A lysine on a strand of the target, a bacterial BolA family transcriptional regulator, is the landmark of this site: a long, positively charged side chain among alanines and leucines. The binder is an antibody Fv, with its heavy chain (HC) and light chain (LC) each numbered sequentially.

Target: MDPSKIEKLIKQGLPGCTVDVQTDGQGHYEALVISSEFVGLRSLRRHQLVYQTLDGLVGTDIHALALKTLTPEEQKAAD

Starting design: VH: QVQLQQSDAELVKPGASVKISCKASGYTFTNSYIHWVKQKPEQGLEWIGYINPKNGGTKYNEKFKGKATLTADKSSSTAYMQLNSLTSEDSAVYFCKMSFGPYWGQGTTLTVSS VL: DIVMTQSQKFMSTSLGNRVSVTCKASQNINNYVAWFQQKPGQSPKTLIYSASNRHSGVPDRFTGSGSGTDFTLTINNVQSEDLAEYFCQQYDRSPRTFGGGTKLEIK

All structures and changes in binding here are predictions, not measurements. Each step makes one mutation in the reference, the best design so far.

What does LC D92→L do in CDR-L3? It ranks better and becomes the reference. The aspartate forms a salt bridge with that lysine, target K68; leucine gives this up but keeps the backbone hydrogen bond. Elsewhere, LC Y32 gains a hydrogen bond to the target T69 backbone, HC S99 gains one to target E30, and HC Y103 settles against target D24, while HC Y33 stops packing on target D20. The gains may outweigh the lost charge pair.

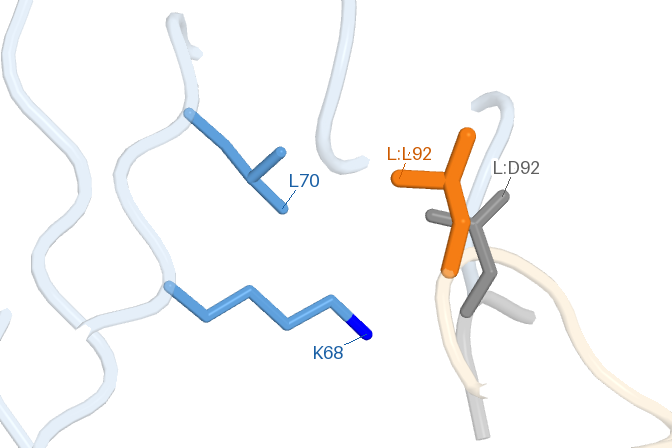
LC D92→L beside target K68 and L70, with the old side chain gray, the new one orange and target residues blue. Only one of the repeated predictions is pictured each time, with dashes for its possible hydrogen bonds; the discussion ignores those that don't recur across predictions.

How does HC S32→R fare in CDR-H1? It scores far below the reference. Serine only grazes target Q22 and T23, and arginine yields no reliable model of the complex. Lack of room is a possible cause, but there are no contacts to confirm it.

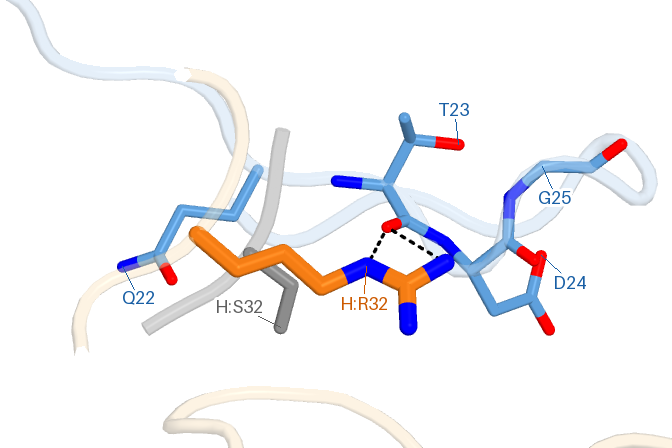
HC S32→R with target Q22, T23, D24 and G25.

What follows from LC Y91→E in CDR-L3? The ranking is about the same, and the reference stays. The backbone hydrogen bond to target K68 survives, but glutamate brings its negative charge near target E30 and forms no salt bridge with the lysine. LC R96 also comes near the like charge of target K68. Neither pairing carries a clear net cost.

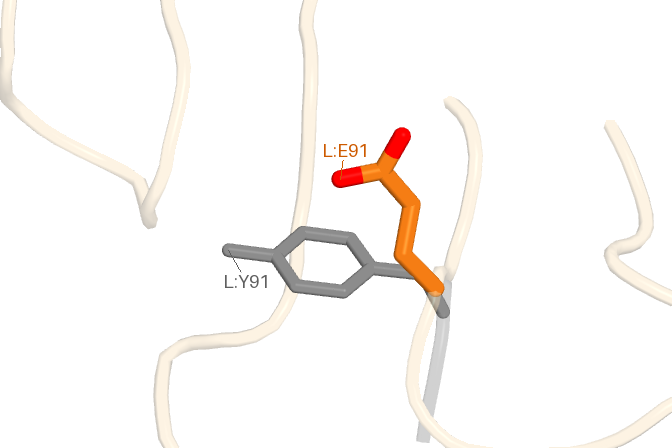
LC Y91→E, with no target residue near enough to be drawn.

What is the effect of HC Y103→K in CDR-H3? It is predicted to destabilize the complex. Tyrosine rests against target D24, whereas lysine makes no lasting contact despite its complementary charge. The ring's packing is probably what is missed.

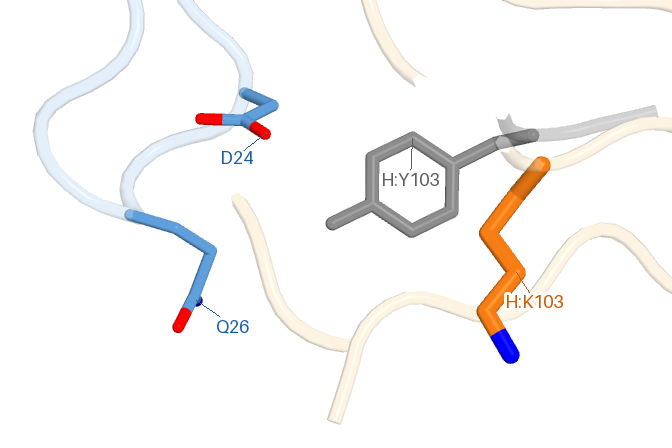
HC Y103→K with target D24 and Q26.

Where does HC Y33→R, in CDR-H1, place the design? It ranks worse. Arginine turns the hydrogen bond to target D20 into a salt bridge and keeps the packing and backbone hydrogen bond at target Q22. However, HC S99 trades its hydrogen bond to that glutamine for packing, and LC S94 loses a backbone hydrogen bond to target A78 while meeting target D79. The new charge pair apparently does not compensate.

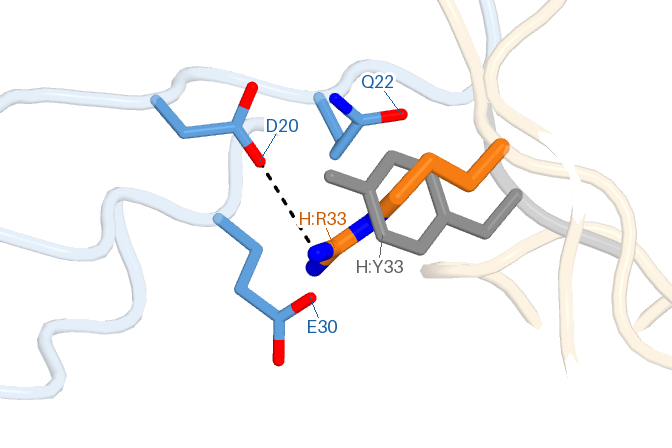
HC Y33→R with target D20, Q22 and E30.

What happens with LC Y91→W? This design scores above the reference and replaces it. Tryptophan keeps the backbone hydrogen bond and adds packing on target A66 and K68. HC F100 and LC Y49 also reach target A64, and LC H55 meets target H28. The broader ring plausibly covers nonpolar surface that neither tyrosine nor glutamate does.

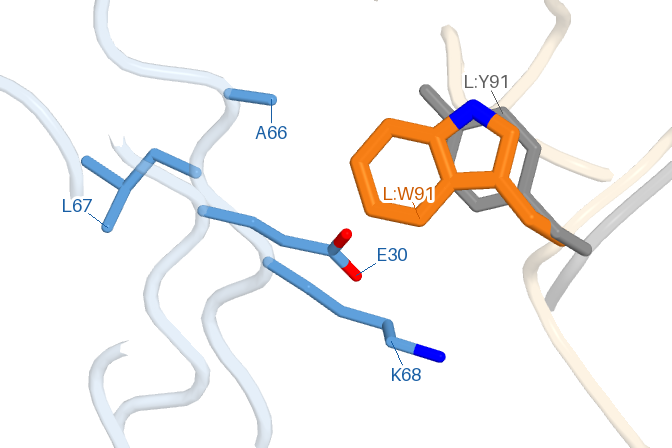
LC Y91→W with target E30, A66, L67 and K68.

How does LC S50→M compare in CDR-L2? It comes out about level and is not kept. Methionine packs against target A66 and L67, which serine only brushes. Meanwhile LC Y49 loses target A64 and LC W91 loses target A66, so the packing seems redistributed rather than increased.

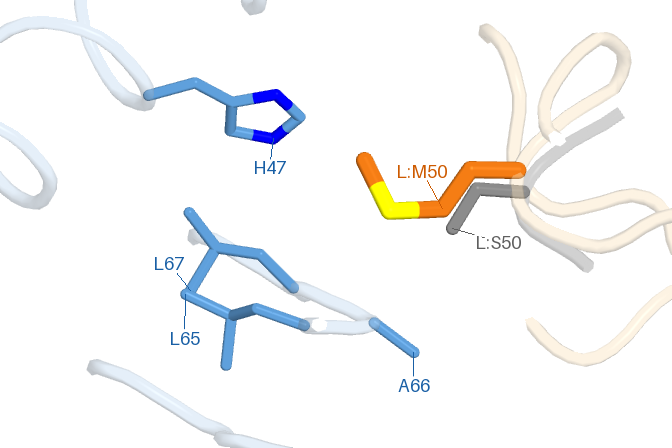
LC S50→M with target H47, L65, A66 and L67.

And LC V33→L in CDR-L1? The ranking hardly moves, so valine stays. Neither side chain keeps a steady contact with the target, which likely explains why this conservative swap matters so little.

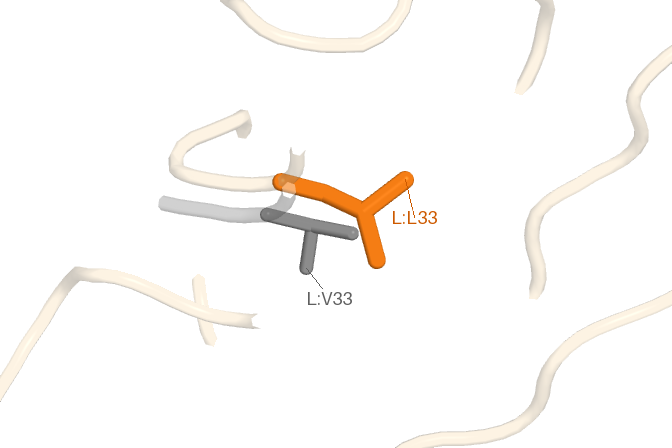
LC V33→L, with no target residue within drawing range.

What comes of LC L92→H? It ranks worse than the reference. The backbone hydrogen bond to target K68 persists, as with aspartate and leucine. LC R93 no longer packs on target A78, and LC R96 moves away from target K68. This side chain may act through the shape of the loop, though the contacts do not settle the matter.

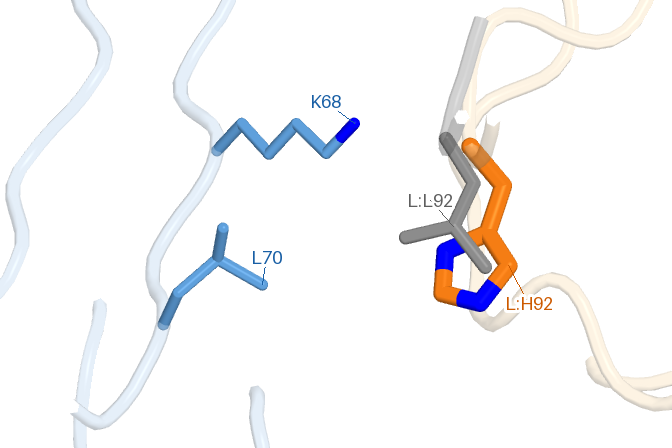
LC L92→H with target K68 and L70.

How does the design respond to LC Y32→D in CDR-L1? The mutation is predicted to destabilize the complex greatly. Tyrosine lies against target K68 and hydrogen-bonds to the target T69 backbone, while the short aspartate scarcely reaches target L67 and K68. LC R93 also loses its hydrogen bond to the target A77 backbone. An opposite charge seems a poor substitute for a ring along the lysine.

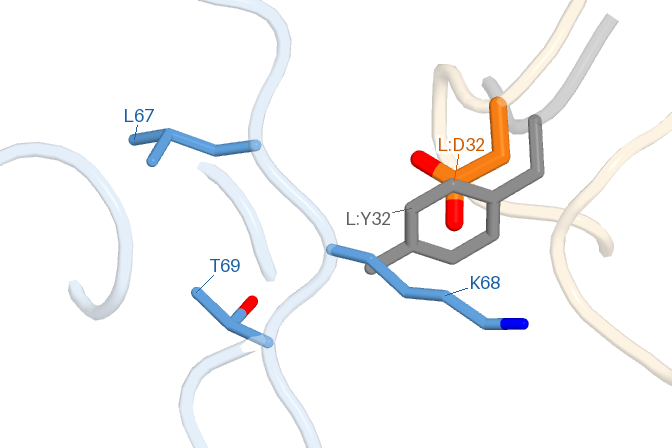
LC Y32→D with target L67, K68 and T69.

What does LC R96→Y bring to CDR-L3? It scores about the same, and arginine is retained. Arginine forms a salt bridge with target E30 but sits near the positive target K68. Tyrosine only skims the lysine, and HC S99 loses its hydrogen bond to target E30. Lost attraction and relieved repulsion may roughly cancel.

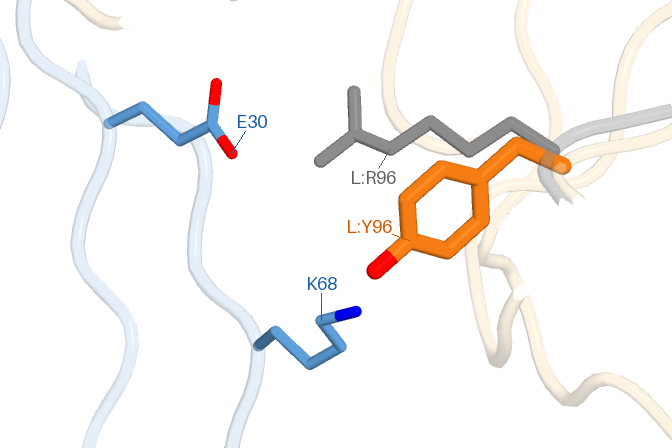
LC R96→Y with target E30 and K68.

How does HC Y33→W turn out? It scores below the reference. Tryptophan keeps the hydrogen bond to target D20 and the contacts with target Q22, and even adds packing on the aspartate. These contacts do not explain the drop.

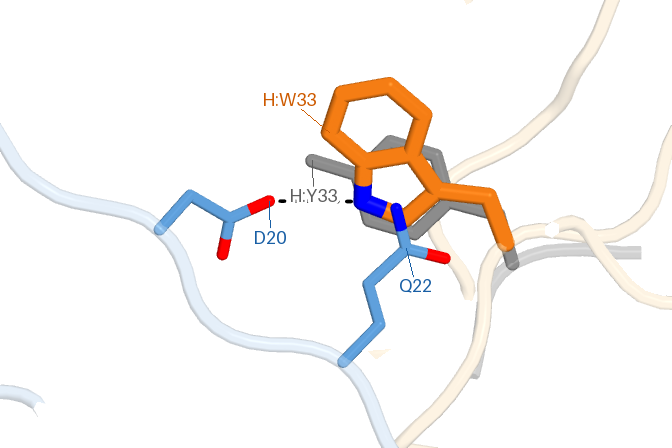
HC Y33→W with target D20 and Q22.

What changes with HC F100→I in CDR-H3? The two designs rank about equally, and phenylalanine stays. Both side chains pack on target H28, Y29 and E30, but isoleucine exchanges target A64 and A66 for T23 and D24. HC V2 leaves target Q26, and HC S99 loses its hydrogen bond to target E30. The patch appears to accept either hydrophobic shape.

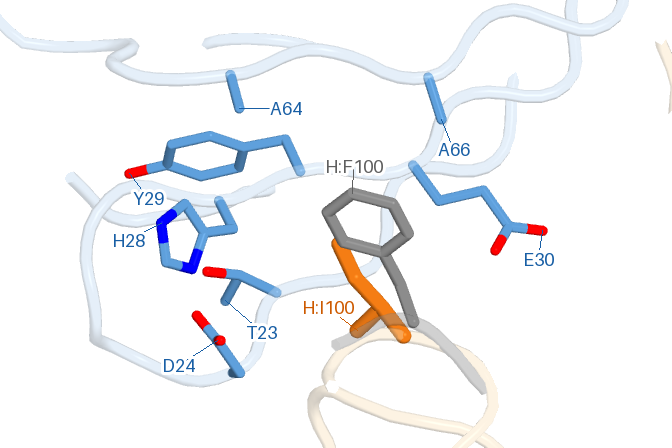
HC F100→I with target T23, D24, H28, Y29, E30, A64 and A66.

Where does HC Y33→L land? It ranks far worse. Leucine preserves the contacts with target Q22, but its side chain cannot hydrogen-bond to target D20. LC Y49 also loses target A64, although HC K59 gains a salt bridge with target D79. Arginine and tryptophan both engage target D20 and suffer less, suggesting that this polar link matters but is not the whole story.

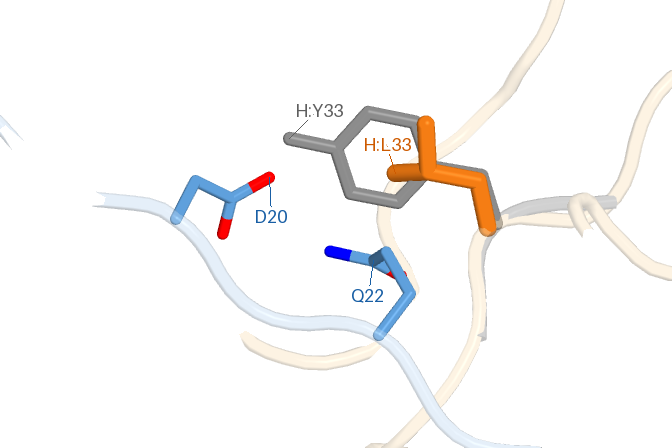
HC Y33→L with target D20 and Q22.

What results from LC S94→W in CDR-L3? It is predicted to stabilize the complex and becomes the reference. Serine only just touches target A78 in the previous reference, whereas tryptophan makes a backbone-to-backbone hydrogen bond with it. HC K59 gains a salt bridge with target D79, LC R96 moves away from target K68, and HC S99 loses its hydrogen bond to target E30. Since the new bond belongs to the backbone, the ring may help by positioning the loop.

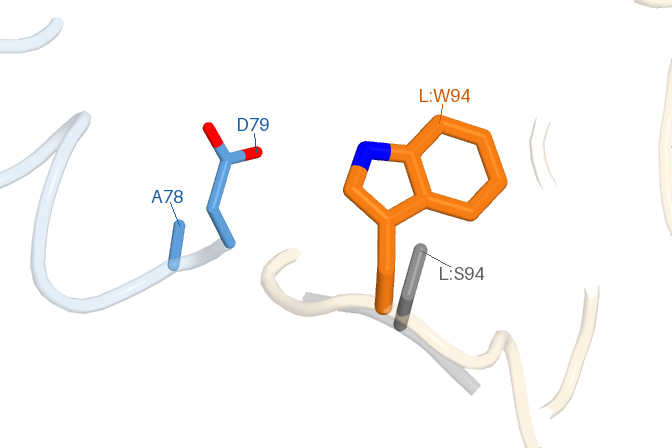
LC S94→W with target A78 and D79.

The best design carries LC Y91→W, D92→L and S94→W, all in CDR-L3. It ranks far better than the start, and its interface is modelled with confidence.

Final design: VH: QVQLQQSDAELVKPGASVKISCKASGYTFTNSYIHWVKQKPEQGLEWIGYINPKNGGTKYNEKFKGKATLTADKSSSTAYMQLNSLTSEDSAVYFCKMSFGPYWGQGTTLTVSS VL: DIVMTQSQKFMSTSLGNRVSVTCKASQNINNYVAWFQQKPGQSPKTLIYSASNRHSGVPDRFTGSGSGTDFTLTINNVQSEDLAEYFCQQWLRWPRTFGGGTKLEIK

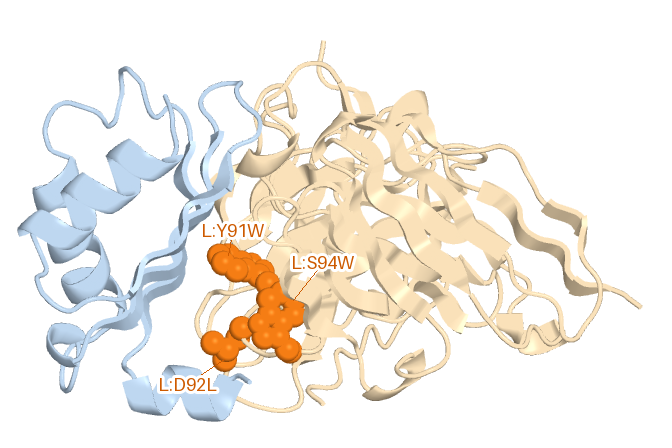
The whole final complex, with the target pale blue, the binder pale orange and the side chains that differ from the start as orange spheres.

So what does this target want from a binder? Around target K68, the predictions favor aromatic packing and backbone hydrogen bonds over acidic partners: tyrosine at LC 32, tryptophan at LC 91 and leucine at LC 92. Near target A78 they favor tryptophan at LC 94.

On the heavy chain, they favor tyrosine at HC 33, linking target D20 and Q22, and the tyrosine at HC 103 against target D24. HC 100 covers target H28 to E30 with either phenylalanine or isoleucine. LC 33, 50 and 96 tolerate the substitutions tried, without gain.

The predictions weigh most heavily against arginine at HC 32, leucine at HC 33 and aspartate at LC 32. More broadly, they discourage trading an interface tyrosine for a charge merely because an opposite charge lies nearby.